Scientist: The target is UPF0201 protein A3K80_07350, from unclassified Candidatus Bathyarchaeota: MEDVTVIVESDILPTEDESKVERAVRNIFPLIEIRLEENNGKIIKGYAKGLKILSELHNLLKRNRIRGAARSIMLRSISASGITVALNKQAAYAGHVSFTTDPNESPLGPIILTIQSPKPQEVIDWLVKPKRQEY

The starting binder is a 118-residue nanobody: QVQLVESGGGLVQPGGSLRLSCAASGFTFPIDLMNWYRQVPGQGLEWVTSIFPTGSTNYADSVKGRFTVSRDNPKSTVSLQMNSLKPEDTGVYYCMAIVMHRGVQEHWGQGTQVTVSS

Where does it sit?

Colleague: Against the target's strands and nearby loops, where I7 and Y47 lie among charged residues such as E9, D11 and K45. Numbering is sequential along each chain, not an antibody scheme. Every structure and change in binding here is a prediction, not a measurement.

Scientist: In CDR2, the binder's F52 rests against target T5, Y47 and A48. True or false: F52W would favor binding.

Colleague: False; it is predicted to disfavor binding strongly. No reliable pose emerges, perhaps because the larger indole ring does not fit.

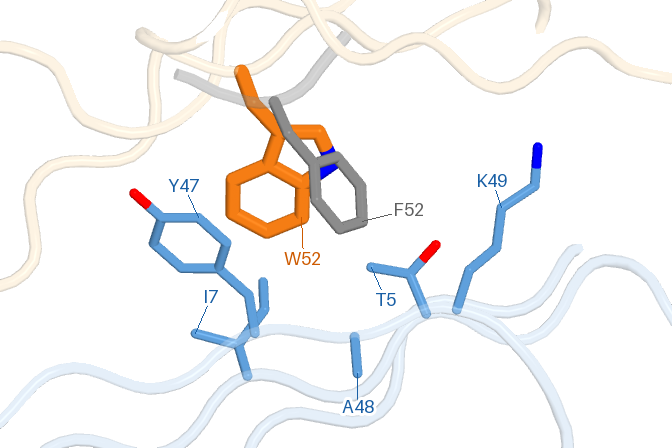
F52W beside target T5, Y47 and A48, with the old side chain gray, the new one orange and target residues blue. In every panel, a dashed line is a polar contact in that particular model; the text follows the consensus of the predictions, so the two can differ.

Scientist: Binder D32, in CDR1, forms a salt bridge with target K45 and a hydrogen bond to Y47, while Y59 in CDR2 grazes target D3. Is D32A with Y59W harmful or helpful?

Colleague: Very harmful, by prediction, and the mutant cannot be placed with confidence. Alanine cannot make either polar bond, though the tryptophan may share the blame.

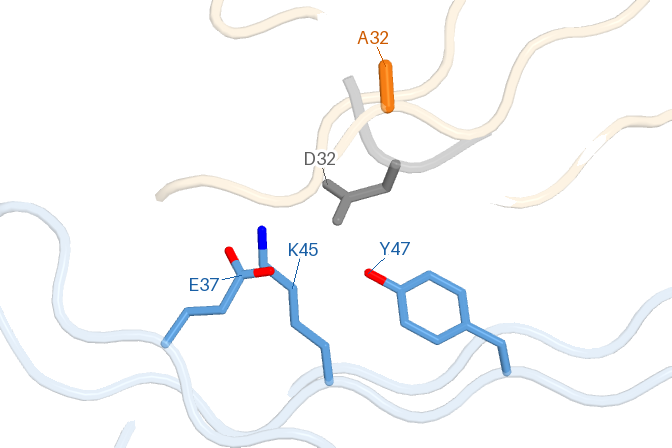
D32A laid onto the parent's pose, near target E37, K45 and Y47.

Scientist: CDR2's P53 leans on target Y47. Should P53V go into the affinity-maturation round?

Colleague: Yes; it boosts predicted binding and becomes the parent. The valine only brushes target R35, but the binder's framework gains contacts with target A80, S81 and S117. Removing proline's backbone constraint may let the nanobody settle differently.

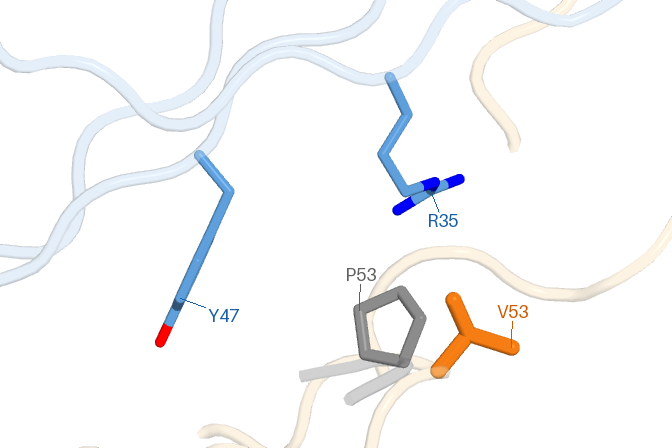
P53V with target R35 and Y47.

Scientist: In CDR3, Q105 has no steady partner and E106 hydrogen-bonds to target S81. Would one anticipate weaker binding from Q105Y with E106D?

Colleague: No; better binding is predicted, and both are carried forward. The shorter aspartate keeps the bond and nestles against S81, while the tyrosine finds no lasting contact. A snugger fit may help, but neither mutation can be credited alone.

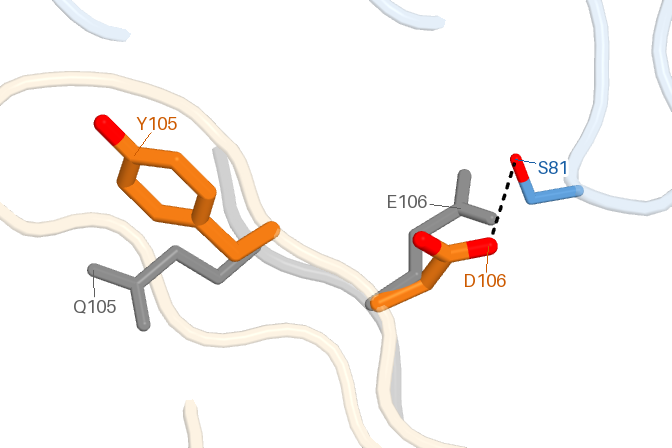
Q105Y and E106D with target S81.

Scientist: Binder D32 pairs with target K45 and Y47, close to the target's acidic E37. True or false: D32E would favor binding over the parent.

Colleague: False; predicted binding falls sharply, with no dependable pose. The charge is unchanged, so the position probably needs aspartate's particular reach.

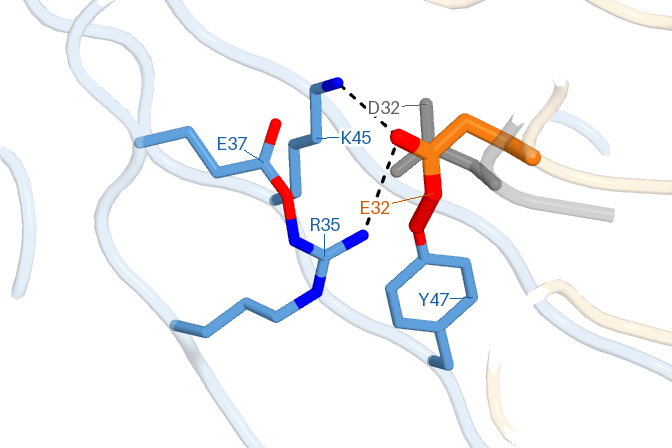
D32E among target R35, E37, K45 and Y47.

Scientist: CDR1's F29 lies against target N39. Is F29S harmful or helpful?

Colleague: Neither, the prediction suggests, so the parent stays. Serine just skims target E37 and N39, which implies that the ring contributes little.

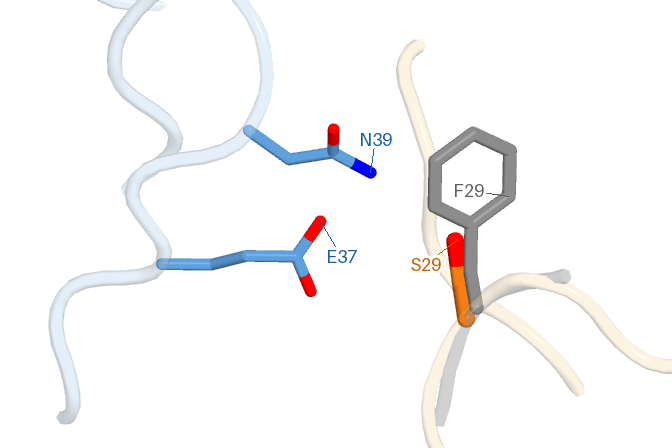
F29S near target E37 and N39.

Scientist: CDR3's R102 bonds through its backbone to target E9 and also reaches the backbone of target N40. Should R102L go forward together with D32Q, at the binder's contact with target K45 and Y47?

Colleague: No; the pair badly undermines predicted binding. The nanobody adopts a different pose, with its glutamine grazing target P103 and its leucine's backbone bonding to target T101. Losing the salt bridge to K45 may help unseat it.

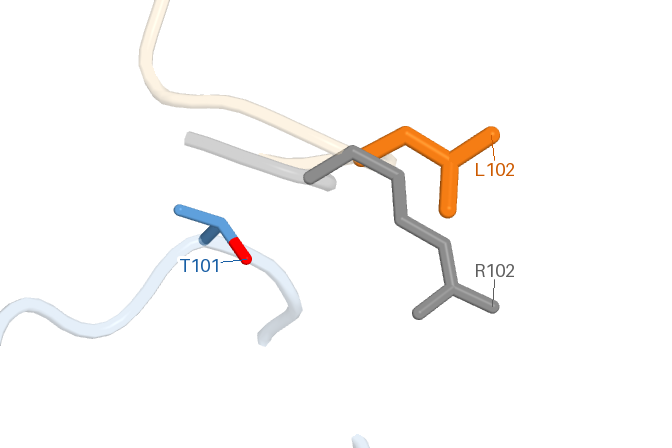
R102L near target T101, with the parent laid onto the new pose.

Scientist: V104 in CDR3 touches target E9 and I112. Would one expect V104T to bind less well than the parent?

Colleague: No, comparable binding is expected, and it is not kept. The similarly sized threonine hydrogen-bonds to target T114, but bonds lost elsewhere, to target T5 and Q116, may offset that.

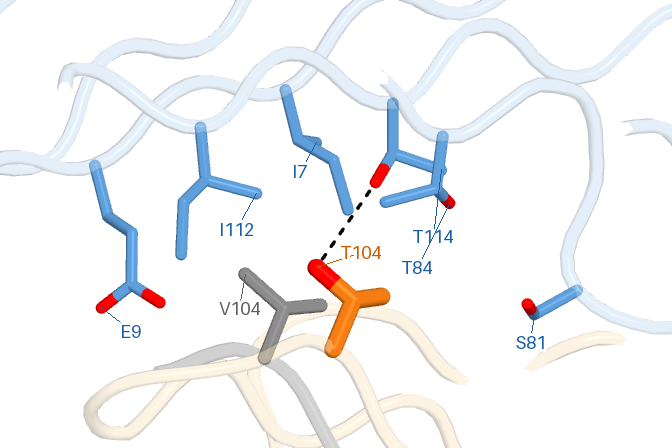
V104T with target E9, I112 and T114.

Scientist: Binder Y59 skims target D3, and binder R102 bonds to target E9 and N40. True or false: Y59L with R102Y would favor binding.

Colleague: False; modelled binding weakens. The leucine still skims D3. The tyrosine keeps the backbone bond to E9 and lies against target D11 and G41, but loses N40. A positive side chain may suit this acidic patch better.

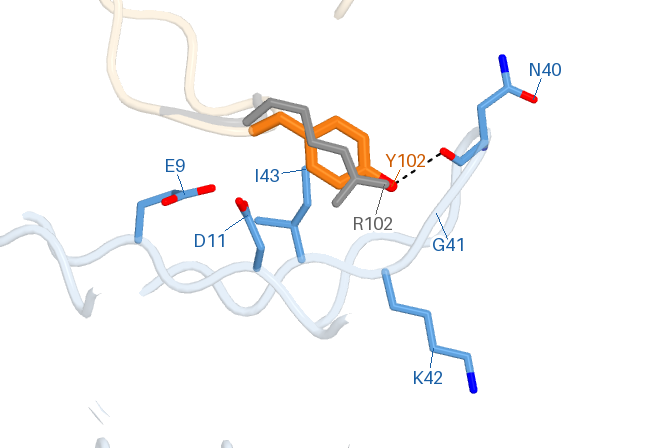
R102Y with target E9, D11, N40 and G41.

Scientist: In CDR2, S56 brushes target K49, while N58 touches target D3 and K49 and hydrogen-bonds to T5 and the V4 backbone. Is S56P with N58K harmful or helpful?

Colleague: Harmful, as computed. The pose shifts, the proline meets target E33, and the lysine keeps only the K49 contact. Trading hydrogen bonds for neighboring positive charges could explain the loss.

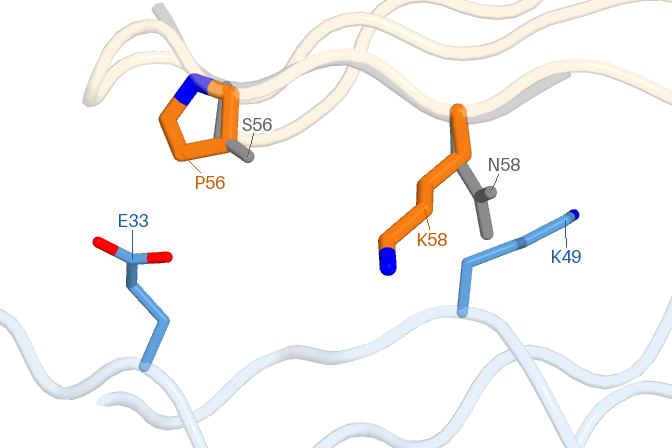
S56P and N58K near target E33 and K49, with the parent laid onto the new pose.

Scientist: CDR1's P30 grazes target E37. CDR3's M100 covers target I7, E9, K45 and Y47, with a backbone bond to K45. Should P30T with M100V go into the maturation round?

Colleague: Yes; predicted binding improves, making this the parent. The valine keeps those contacts except Y47, and the threonine lightly touches target R35 and E37. The pose shifts, bringing framework Y37 to target D3 and framework W47 to target E2. Branched valine may steady an extended backbone, though its share of the gain is unknown.

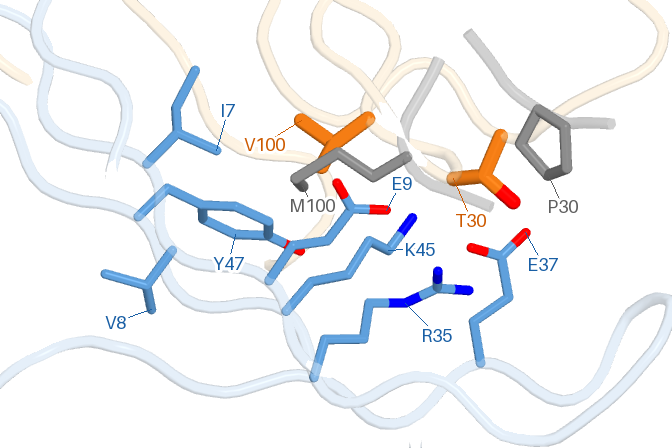
P30T and M100V with target I7, E9, R35, E37 and K45.

Scientist: Binder F29 now hardly reaches target N39, and binder F52 rests on target Y47 and A48. Would one anticipate weaker binding from F29H with F52L?

Colleague: No, similar binding is predicted, and the parent stays. Histidine hydrogen-bonds to N39 and leucine contacts target T5, I7 and Y47, while a shift undoes those new framework contacts. Gains and losses may cancel.

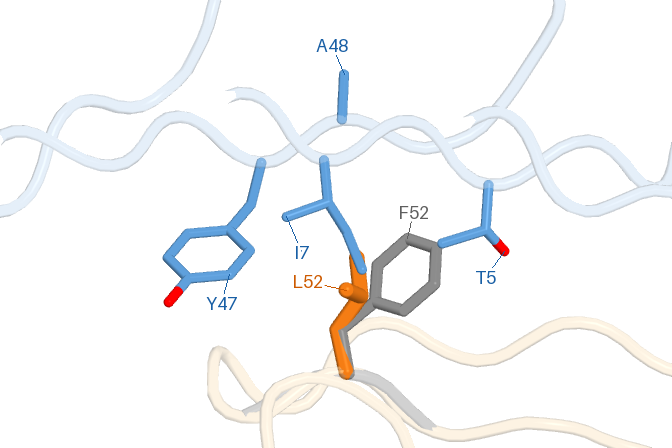
F52L with target T5, I7, Y47 and A48, the parent laid onto the new pose.

Scientist: CDR2's T54 hydrogen-bonds to target E33, and binder V104 sits against target I7 and T114. True or false: T54M with V104N would favor binding.

Colleague: False; a large loss is predicted. Methionine moves to target Y47 and asparagine to target T84. Binder S56 also loses its bond to E33, so giving up that acid may be part of the cost.

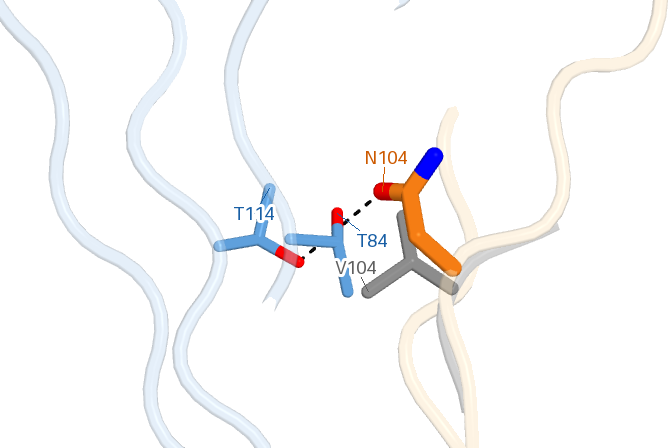
V104N near target T84 and T114, with the parent laid onto the new pose.

Scientist: CDR1's N35 brushes target K49, and CDR3's H101 leans on target N39. Is N35M with H101W harmful or helpful?

Colleague: Very harmful, according to the prediction. Methionine reaches target Q116, and tryptophan spreads over target E37, N39 and I43. These contacts do not explain the drop, though the added bulk may force the accompanying shift in pose.

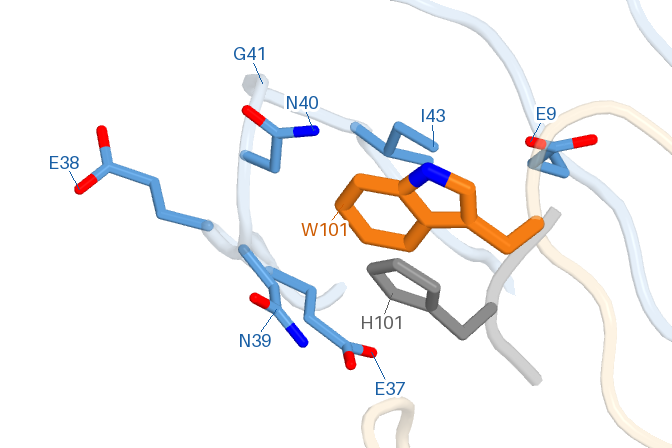
H101W with target E37, N39 and I43.

Scientist: Should T54I go forward alone, replacing the binder threonine that bonds to target E33?

Colleague: No; it undermines modelled binding. Isoleucine lies against target R35 and Y47 in a shifted pose. Like methionine, it has no hydroxyl to offer E33, which suggests that this bond matters.

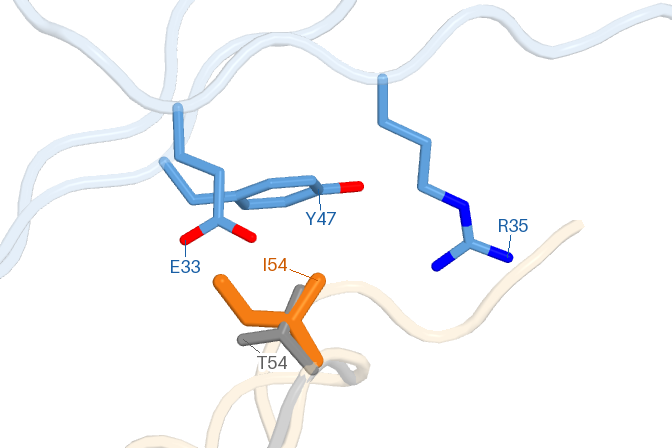
T54I with target E33, R35 and Y47, the parent laid onto the new pose.

Scientist: Binder R102 now forms a salt bridge with target D11 and also contacts E9, N40 and I43. Binder V104 touches target I7 and T114. Would one expect weaker binding from R102K with V104I?

Colleague: Yes, much weaker binding is expected. Lysine keeps E9 and D11 but loses N40 and I43, and isoleucine keeps only T114. Charge alone may not replace arginine's broad bonding group, or isoleucine may be too large.

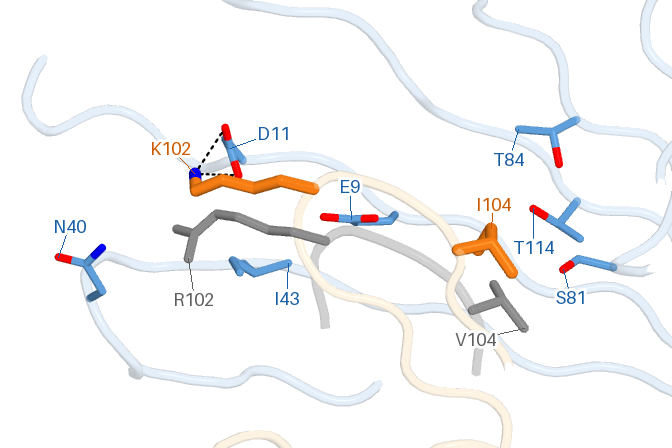
R102K and V104I with target E9, D11, N40, I43 and T114.

Scientist: In CDR3, G103 makes a backbone bond to target E9, and D106 now bonds to target Q116. True or false: G103N with D106S would favor binding.

Colleague: False; computed binding is far poorer. The pose shifts, and neither new residue holds a steady contact. The loop may need glycine's flexibility, aspartate's bond, or both.

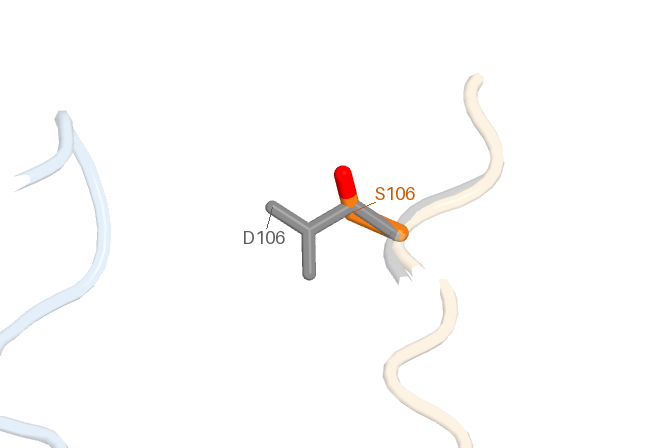
D106S, with the parent laid onto the new pose and no target residue near enough to draw.

Scientist: CDR3's I98 only skims target T5, I7 and Q116. Is I98V harmful or helpful?

Colleague: Very harmful, in the prediction. Valine grazes Q116 alone, and the pose shifts. Such light contacts do not account for the loss; perhaps isoleucine supports the loop's shape.

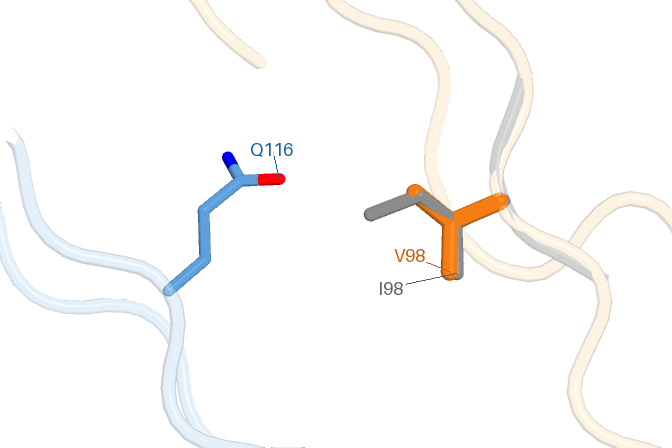
I98V near target Q116, with the parent laid onto the new pose.

Scientist: Which design comes out best overall?

Colleague: The one carrying P30T, P53V, M100V, Q105Y and E106D, predicted to bind far better than the start, with a confidently modelled interface: QVQLVESGGGLVQPGGSLRLSCAASGFTFTIDLMNWYRQVPGQGLEWVTSIFVTGSTNYADSVKGRFTVSRDNPKSTVSLQMNSLKPEDTGVYYCMAIVVHRGVYDHWGQGTQVTVSS

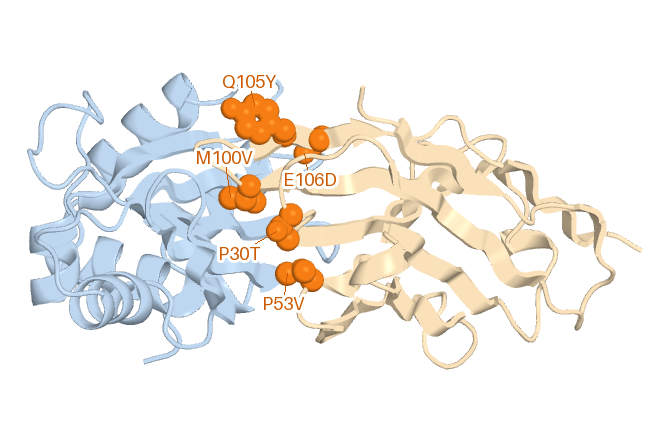
The whole final complex, with the target pale blue, the binder pale orange and the mutated side chains as orange spheres.

Scientist: So what does this target want from a binder?

Colleague: The predictions favor a short acid at binder position 32 for target K45 and Y47, a hydrophobic residue no larger than phenylalanine at 52, and hydroxyls at 54 and 56 for target E33. Valine does better than proline at 53.

In CDR3, they favor V100, R102 and G103, whose backbones bond to target K45 and E9, with the arginine also reaching target D11 and N40. A valine-sized residue at 104 suits target T114, and aspartate at 106 meets target Q116.

They argue against tryptophan at binder position 52 and hydrophobic replacements at 54, and, less certainly, against lysine at 58 or added bulk at 35 and 101. They also warn against trusting conservative mutations: D32E and I98V each differ from their parent by one carbon, and each sharply lowers predicted binding.